# Designing a nanobody against a Vibrio DUF2190 protein

The target, a DUF2190 family protein from Vibrio (possibly one domain of it): MRKLYDGKSLTLKAPAGGVTKGKLIKFGDMVLLPAETAKQGEEFTGLFSGIYGDLAIDSGSTPQYAGEKAFLKDGTHELTTSATGNTHCGYFVTTDSEKALILQGLG

The starting design, a 124-residue nanobody: QVQLVESGGGLVQAGGSLKVSCAASGRIGEDYVMAWFRQAPGKEREFVSGIILSFFTFYADSVKGRFTISRDNTKNTVSLQMDSLKPEDTAVYYCAAVSILGFGGRDPENYDYWGQGTQVTVSS

In silico complex, binder last:
């Protein structure tokens, strides 16, 4: 992940399977971006807002980065443009050289 | 108190160019999305362009390639350079703002702060 704009975070205990820095997770009804890698039961910082680049995109999705809605694909760490069965987590945006997510992980 | 003030509107011939600007004051700063909307007589207010920070830009399909949004954070202003103007671009142009973390896309109801507008008239 690459931070383009500072956001807010929560301190949480990592779920089963742990968390990996820069790999989006679903945590309850939230979408979080772990700021560090942690094993199950260890504390980690979960970002829920900000603007981040270099995030994983589902291979079946072709985001236009035109301010359209972004979703976390259920059961993965990957972003998709498809709403059905997935969790809204922000908006795809770009300049000429920077592709990013506006992360809105609390709703 | 938050205020948005548009300037630079006027009358221009089709094919011409015009630049409108929006000065922001109060707590509107770099952490706000700035956008331009327009409203022609008898029509609903429609999205034209937006900018996040100084470099994440987006445009309505009808203005892509003709309009360029830019932002100067030192002057706390956003500008819209309008080239290849058509009579269909005639409208009151409004500056709007919403926090980055509250961004909700292109619908006018998702913007919290509005200017009073500047008239752009494109003649044949």
């Amino acid at each position: 992940m690459r931070k383009l704009y500072d956001g807010k975070s929560l301190t949480l205990k990592a779920p089963a399977g742990g968390v990996t820095k820069g790999k989006l997770i679903k945590f309850g009804d939230m979408v979080l971006l772990p700021a560090e890698t942690a094993k199950q039961g260890e504390e980690f910082t979960g970002l829920f807002s900000g603007i981040y680049g270099d995030l994983a995109i589902d291979s079946g999705s072709t985001p236009q980065y035109a301010g359209e809605k972004a979703f976390l694909k259920d059961g993965t760490h990957e972003l998709t443009t498809s709403a059905t069965g997935n969790t809204h987590c922000g908006y795809f945006v770009t300049t000429d050289s920077e592709k990013a997510l506006i992360l809105q992980g609390l709703g | 108190q938050v205020q948005l003030v548009e300037s630079g509107g006027g009358l221009v011939q089709a094919g011409g160019s015009l630049k409108v600007s929006c000065a922001a004051s109060g707590r509107i700063g770099e952490d706000y999305v700035m956008a331009w909307f327009r409203q022609a007589p008898g029509k609903e207010r429609e999205f034209v362009s937006g900018i996040i920070l100084s470099f994440f830009t987006f445009y309505a399909d009808s203005v892509k390639g003709r309009f360029t949004i830019s932002r100067d954070n030192t002057k706390n202003t956003v500008s819209l350079q309008m080239d290849s103007l058509k009579p269909e671009d005639t409208a009151v142009y409004y500056c709007a703002a919403v926090s980055i973390l509250g961004f909700g896309g292109r619908d006018p109801e998702n913007y919290d702060y509005w200017g009073q507008g500047t008239q752009v008239t494109v003649s044949s």

All structures and binding effects described here come from computation, and none has been measured. Numbering is sequential along each chain, with no antibody scheme applied. Mutations always refer to the binder, and target residues are labelled as such.

The site consists of several strands and their neighboring loops. In the binder's CDR2, L53 rests on target Y5, F55 on target T95 and F58 on target A66. F56 lies across target I51, V93, T94, T95 and A100, while T57 forms a backbone-to-backbone hydrogen bond with target T94.

In CDR3, I100 meets target Y5 and I51, L101 meets target S49, and F103 meets target Y91 and I102. The backbones of L101 and F103 hydrogen-bond to target Q104, and R106 to the backbone of target A66.

Each trial mutates the incumbent, the best design so far, and is compared with it.

## Trial 1: I52W + L101H

When I52W + L101H is applied, predicted contact with the target weakens. The incumbent stays.

Binder I52 only grazes target I51, V93 and I102, and L101 lies against target S49. The variant has no reliable modeled position, so its contacts are unknown. Tryptophan may be too bulky here, but histidine could equally be responsible.

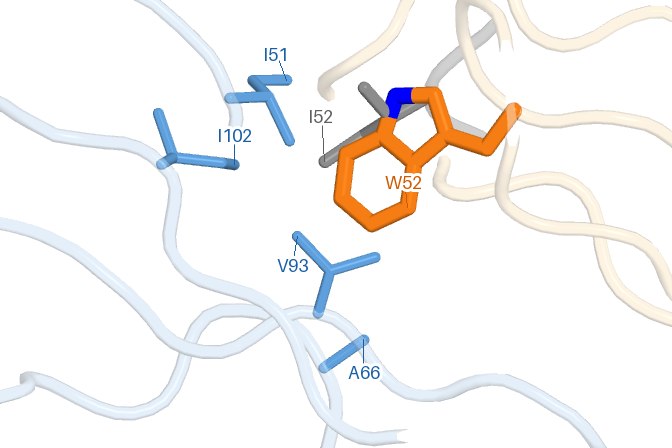
I52W beside target I51, A66, V93 and I102, with the old side chain gray, the new one orange and target residues blue. Dashes in these pictures mark polar contacts in a single prediction; a bond that most other predictions lack is treated as absent in the text.

## Trial 2: F58S

The modeling suggests that F58S loosens binding relative to the incumbent, which is retained.

The binder's ring covers target A66, and with serine no dependable complex emerges. This design probably needs the nonpolar surface that the ring buries.

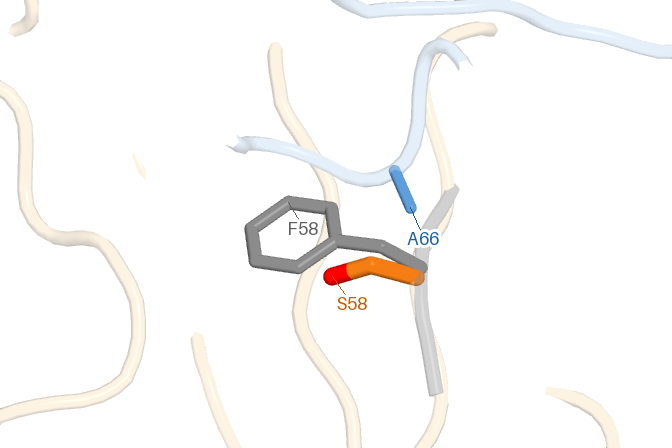
F58S overlaid on the earlier design's pose, near target A66.

## Trial 3: I52V + F55R

What I52V + F55R does, by prediction, is boost binding. The variant becomes the incumbent.

Valine, though smaller than isoleucine, settles against target I102. Arginine keeps the contact with target T95 and adds a salt bridge to target E98, which phenylalanine cannot form. Elsewhere, binder L53 gains target I51 and F58 gains target G67, while I100 leaves target I51 and L101 leaves target S49. Better fit and charge pairing may both contribute.

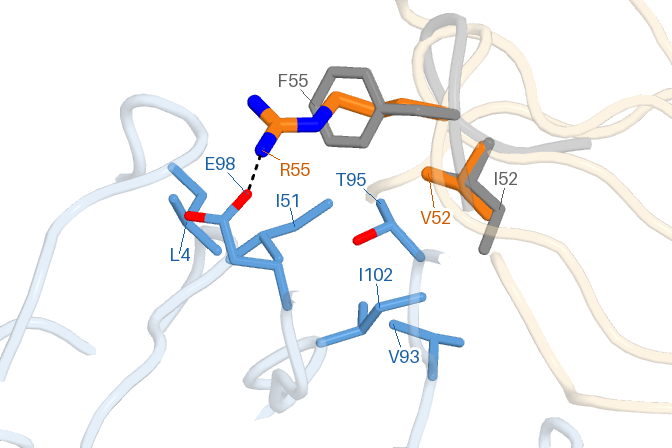
F55R + I52V among target L4, I51, V93, T95, E98 and I102.

## Trial 4: V52I + R55F + F58Q + F103M

The binder is changed by V52I + R55F + F58Q + F103M. A large predicted impairment follows, and the incumbent stands.

The reversions undo the previous trial, removing the charge that pairs with target E98. The other mutations take aromatic rings away from target A66, G67 and V93 and from target Y91 and I102. The variant cannot be placed with confidence, and the causes cannot be separated.

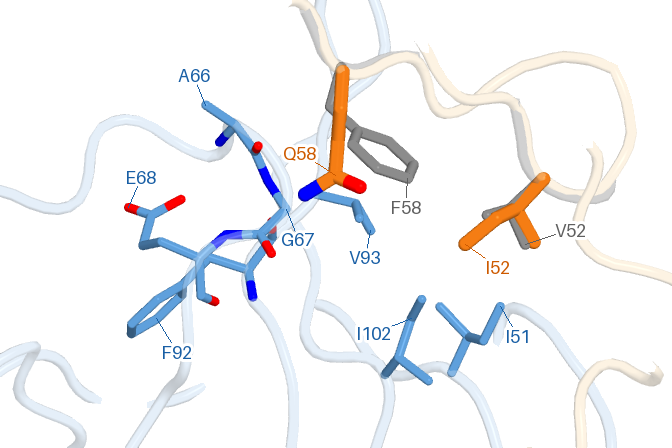
F58Q + V52I overlaid on the earlier pose, with target I51, A66, G67, F92, V93 and I102.

## Trial 5: R55G + I100R

Once R55G + I100R is made, the binder is expected to grip far more loosely than the incumbent. The pair is dropped.

Glycine has no side chain to reach target T95 or E98, and arginine puts a charge where binder I100 lay against target Y5. Either could explain why no trustworthy complex is found.

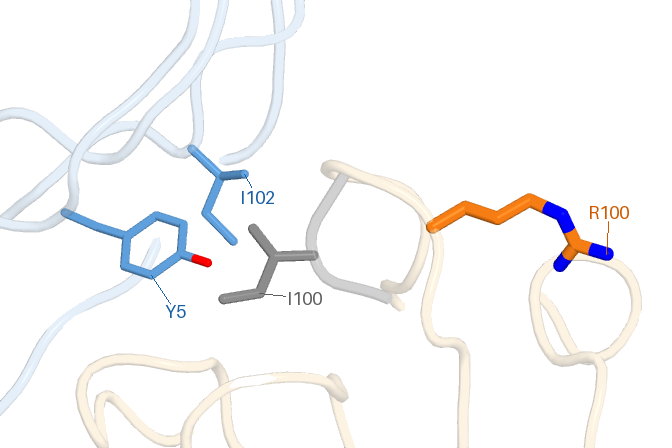
I100R overlaid on the earlier pose, near target Y5 and I102.

## Trial 6: F56A

When F56A is applied, predicted contact with the target weakens sharply. Phenylalanine stays.

Its ring spans target L4, I51, V93, T94, T95 and A100, a patch that alanine's methyl group cannot cover. This single mutation leaves the modeled pose uncertain, suggesting that binder F56 is a hydrophobic anchor.

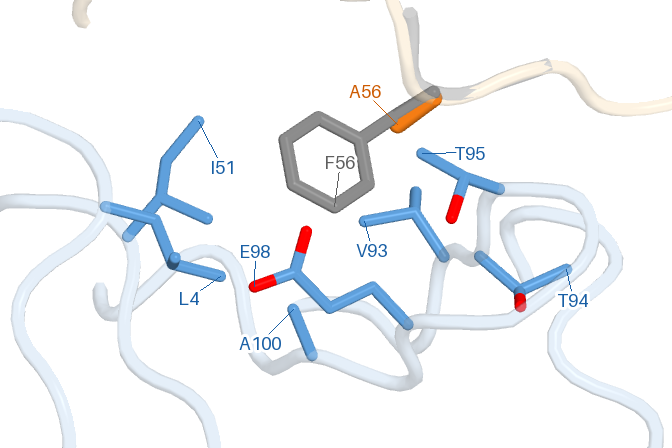
F56A overlaid on the earlier pose, with target L4, I51, V93, T94, T95 and A100.

## Trial 7: D31K

The modeled complex suggests that D31K loosens binding, so the incumbent is kept.

Binder D31, in CDR1, just brushes target Y5. Lysine makes no lasting contact, although binder R106 picks up target G67. These small shifts do not readily explain the loss.

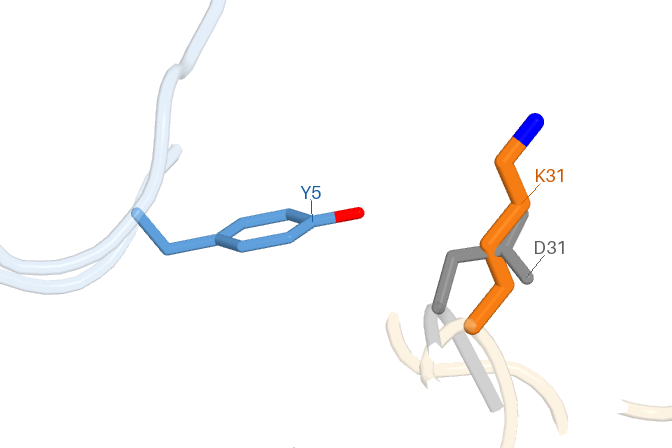
D31K beside target Y5.

## Trial 8: V52T

What V52T does is greatly reduce predicted binding. Valine remains.

Threonine has nearly the same shape, with a hydroxyl replacing a methyl, yet it yields no credible pose. Binder V52 sits against target I102, and burying a hydroxyl there without a hydrogen-bond partner is probably costly.

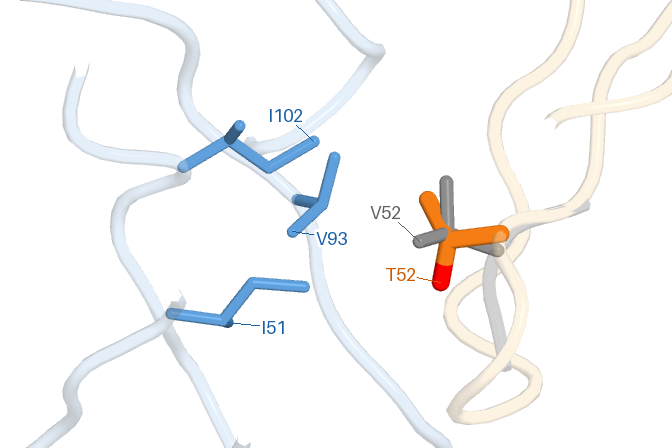
V52T overlaid on the earlier pose, with target I51, V93 and I102.

## Trial 9: T57N + G105W

The binder is changed by T57N + G105W. The computed result is a severe impairment, and neither mutation is kept.

Binder T57 bonds to target T94 through its backbone, and G105 skims target G67 and Y91. The variant's placement is unresolved. Asparagine might disturb the backbone geometry, or tryptophan might crowd the space that glycine leaves.

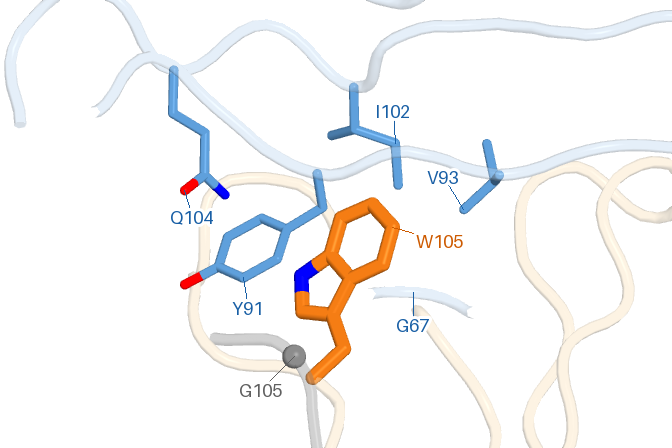
G105W overlaid on the earlier pose, with target G67, Y91, V93, I102 and Q104.

## Trial 10: R106Y

Once R106Y is made, the binder is expected to grip more tightly. This is the new incumbent.

Tyrosine preserves the hydrogen bond to the backbone of target A66 and shifts its packing from that residue to target G67, whose lack of a side chain may suit a flat ring. Binder I100 regains target I51. The gain comes even though F56 loses target I51 and T57 loses its backbone bond to target T94.

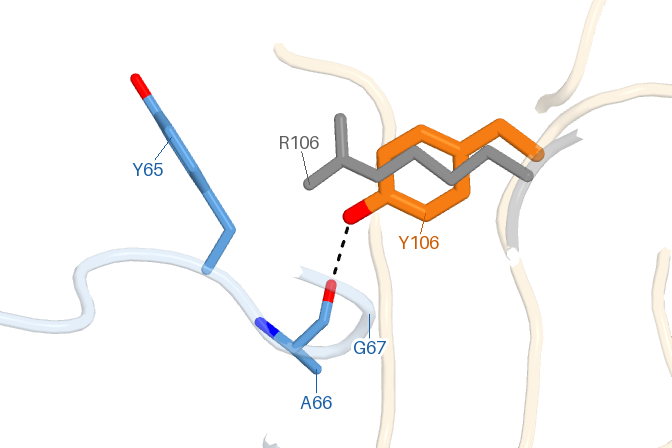
R106Y beside target Y65, A66 and G67.

## Trial 11: F56V + F103L + G104K + Y106P

When F56V + F103L + G104K + Y106P is applied, modeled contact weakens greatly. The incumbent holds.

The binder loses the F56 anchor, the F103 ring over target G67, Y91 and I102, and the tyrosine that bonds to target A66. Lysine also adds bulk beside target Y91. No reliable pose results. Trial 6 makes position 56 a suspect, without clearing the others.

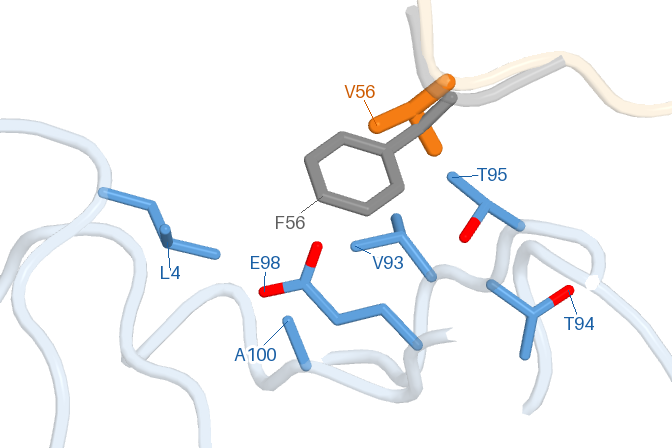
F56V overlaid on the earlier pose, with target L4, V93, T94, T95, E98 and A100.

## Trial 12: L101E

The modeled complex suggests that L101E tightens binding greatly, and the variant takes over as incumbent.

Leucine only leans on target S49, whereas glutamate also hydrogen-bonds to it, though the backbone bond to target Q104 is no longer seen. Binder L53 gains target L4, and I100 trades target Y5 for target G50 and I102. A carboxylate probably suits this polar spot, with the serine hydroxyl adjacent and target K8 nearby.

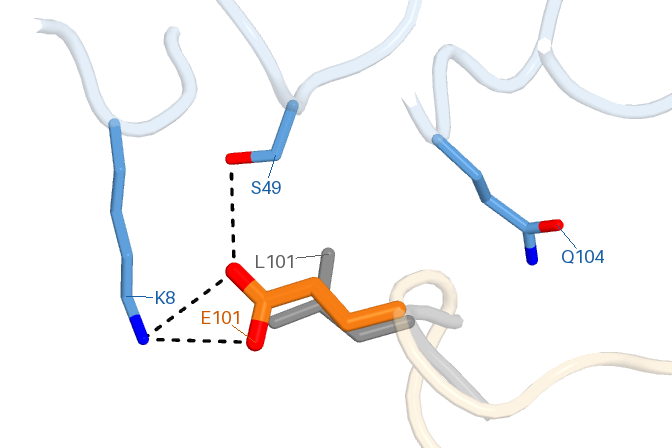
L101E beside target K8, S49 and Q104.

## Trial 13: L53V + F56V + F103L + Y106V

What L53V + F56V + F103L + Y106V does is sharply reduce predicted binding. All are discarded.

Every replacement is nonpolar but smaller. Binder L53 reaches target L4, Y5 and I51, which valine may be too short to do, and the rings at 56, 103 and 106 disappear. The absence of a convincing pose suggests that hydrophobicity cannot substitute for size and shape.

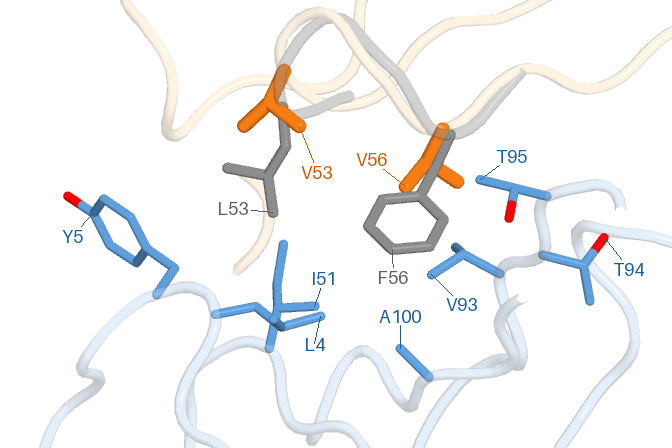
F56V + L53V overlaid on the earlier pose, with target L4, Y5, I51, V93, T94, T95 and A100.

## Trial 14: F58S

The binder is changed by F58S. No net effect on binding is predicted, so the incumbent stays.

The ring covers target A66, G67 and V93, while serine merely grazes target A66. Binder D31 now hydrogen-bonds to target Y5, and V52 reaches target V93. Binder I100 returns to target Y5 from target G50 and I102, and E101 loses its packing against target S49.

The same mutation was unfavorable in trial 2. The improved interface probably depends less on this ring.

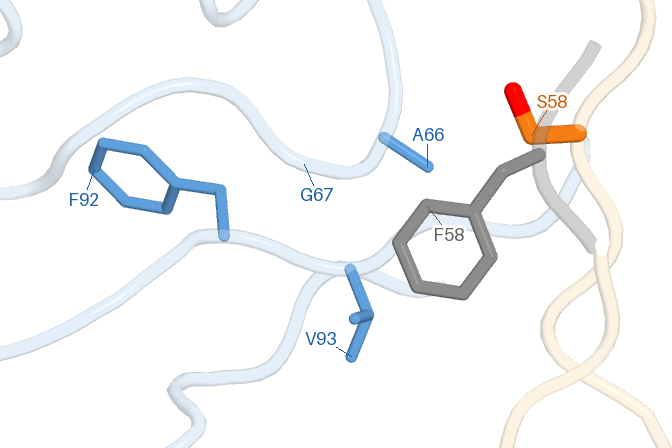
F58S beside target A66, G67, F92 and V93.

## Trial 15: S54T + F58S + Y106R + Y111W

Once S54T + F58S + Y106R + Y111W is made, the binder is expected to grip more tightly. The whole set is carried forward.

Binder S58 keeps contact with target A66, and R106 lies against target Y65 in place of tyrosine's bond to target A66. Binder D31 hydrogen-bonds to target Y5, and V52 engages target V93 and I102, while I100 leaves target G50 and I102.

Positions 54 and 111 make no lasting target contact before or after, so any effect is presumably indirect. The contacts do not fully explain the gain, and no single mutation can be credited.

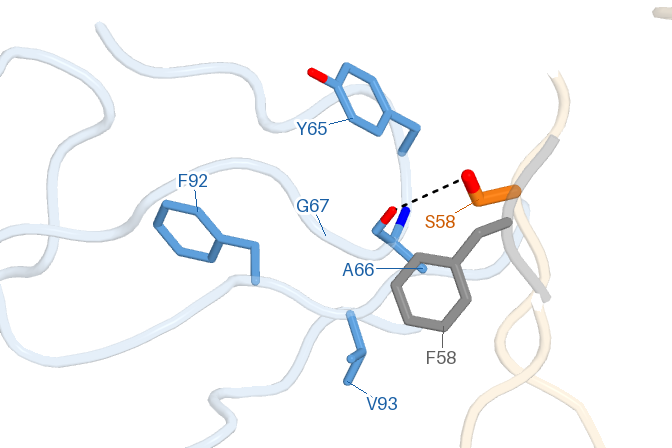
F58S beside target Y65, A66, G67, F92 and V93.

## Trial 16: L53E + E101N + F103I + G104D

When L53E + E101N + F103I + G104D is applied, predicted contact weakens drastically. The incumbent is unchanged.

In the incumbent, binder E101 forms a salt bridge with target K8 alongside its bonds to target S49 and Q104. Neutral asparagine cannot supply that charge. The variant also loses the F103 ring and introduces acids beside target Y5 and I51 and beside target Y91, to which the G104 backbone bonds. Any of these may explain its uncertain placement.

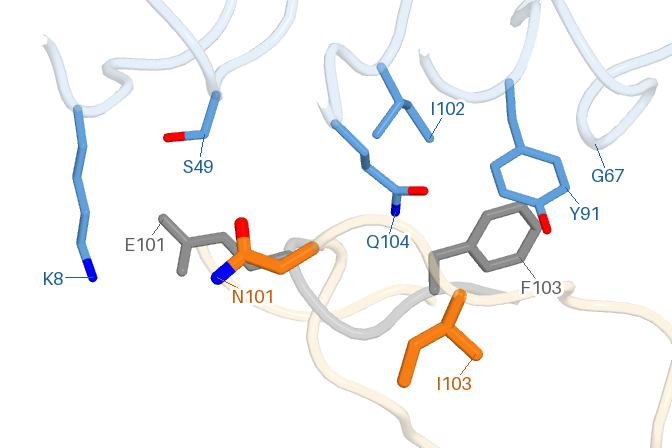
F103I + E101N overlaid on the earlier pose, with target K8, S49, G67, Y91, I102 and Q104.

## Trial 17: F56Y + E101L + F103R + G105R

The modeling suggests that F56Y + E101L + F103R + G105R loosens binding greatly. The set is rejected.

Leucine reverses the favorable mutation of trial 12, tyrosine adds a hydroxyl to the anchor, and both arginines bring charge near target Y91. With no dependable pose, we cannot say whether tyrosine alone would be tolerated.

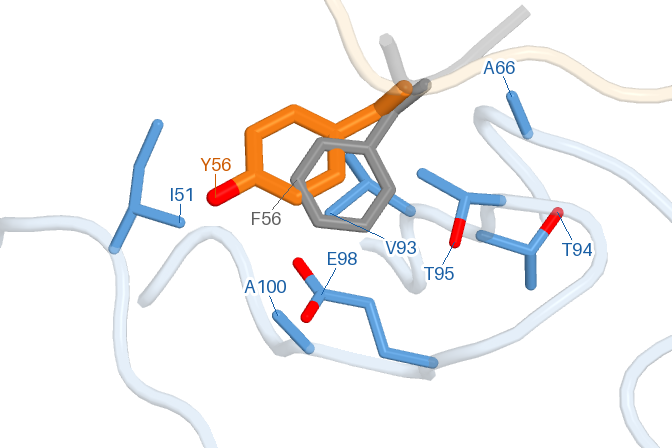
F56Y among target I51, A66, V93, T94, T95, E98 and A100.

## Trial 18: V52L + R55H + F103M + G104K

What V52L + R55H + F103M + G104K does is strongly reduce predicted binding. The incumbent remains.

Leucine adds contact with target I51, and lysine keeps the backbone bond to target Y91. However, histidine only brushes target T94 and T95, losing the salt bridge to target E98. Methionine retains target Y91 and Q104 but gives up target G67 and I102. Binder D31 also loses its bond to target Y5, and L53 leaves target Y5 and I51. Together, these losses probably outweigh the added packing.

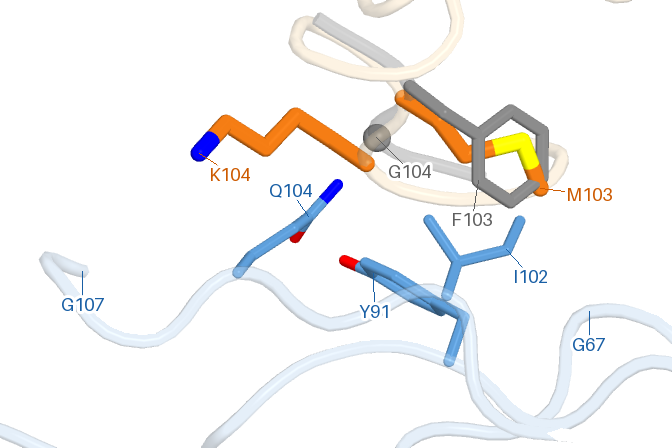
F103M + G104K beside target G67, Y91, I102, Q104 and G107.

## What this target wants

The overall best design comes from trial 15: QVQLVESGGGLVQAGGSLKVSCAASGRIGEDYVMAWFRQAPGKEREFVSGIVLTRFTSYADSVKGRFTISRDNTKNTVSLQMDSLKPEDTAVYYCAAVSIEGFGGRDPENWDYWGQGTQVTVSS

It carries I52V + S54T + F55R + F58S + L101E + Y111W, with position 106 back at arginine. Its interface is modeled with confidence, and its predicted binding is far better than the starting design's.

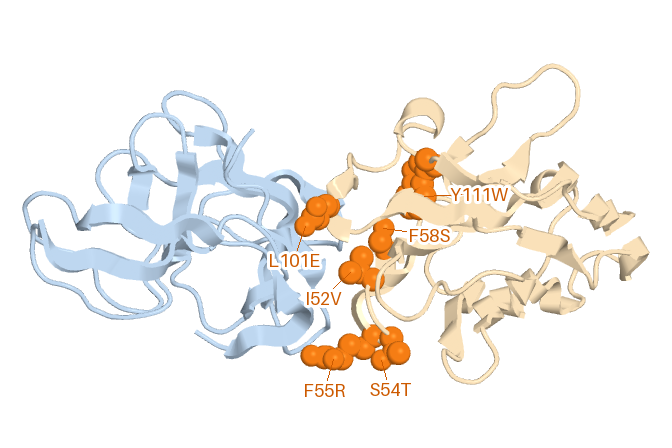
The final complex, with the target pale blue, the binder pale orange and side chains that differ from the start as orange spheres.

The predictions favor a nonpolar center. Binder F56 covers target L4, V93, T94 and T95, and a compact V52 fits against target V93 and I102. Binder L53 and I100 meet target Y5 and I51, and F103 covers target G67, Y91 and I102. Single mutations support the choices at 52 and 56, while evidence for the others comes from contacts and combined mutations.

Around that center, the predictions favor matched polar groups: glutamate at binder 101 for target S49 and K8, aspartate at 31 for target Y5, and arginine at 55 for target E98, despite the like charge of target R2 nearby. Backbone bonds from CDR3 to target Q104 and Y91 complete the interface. Position 106 accepts arginine or tyrosine, and 58 accepts serine in the improved design.

The predictions argue against shrinking F56, making position 52 polar or putting lysine at 31. Less certainly, they also disfavor replacing F103, placing charges at 53 or 100, and enlarging the glycines at 104 and 105.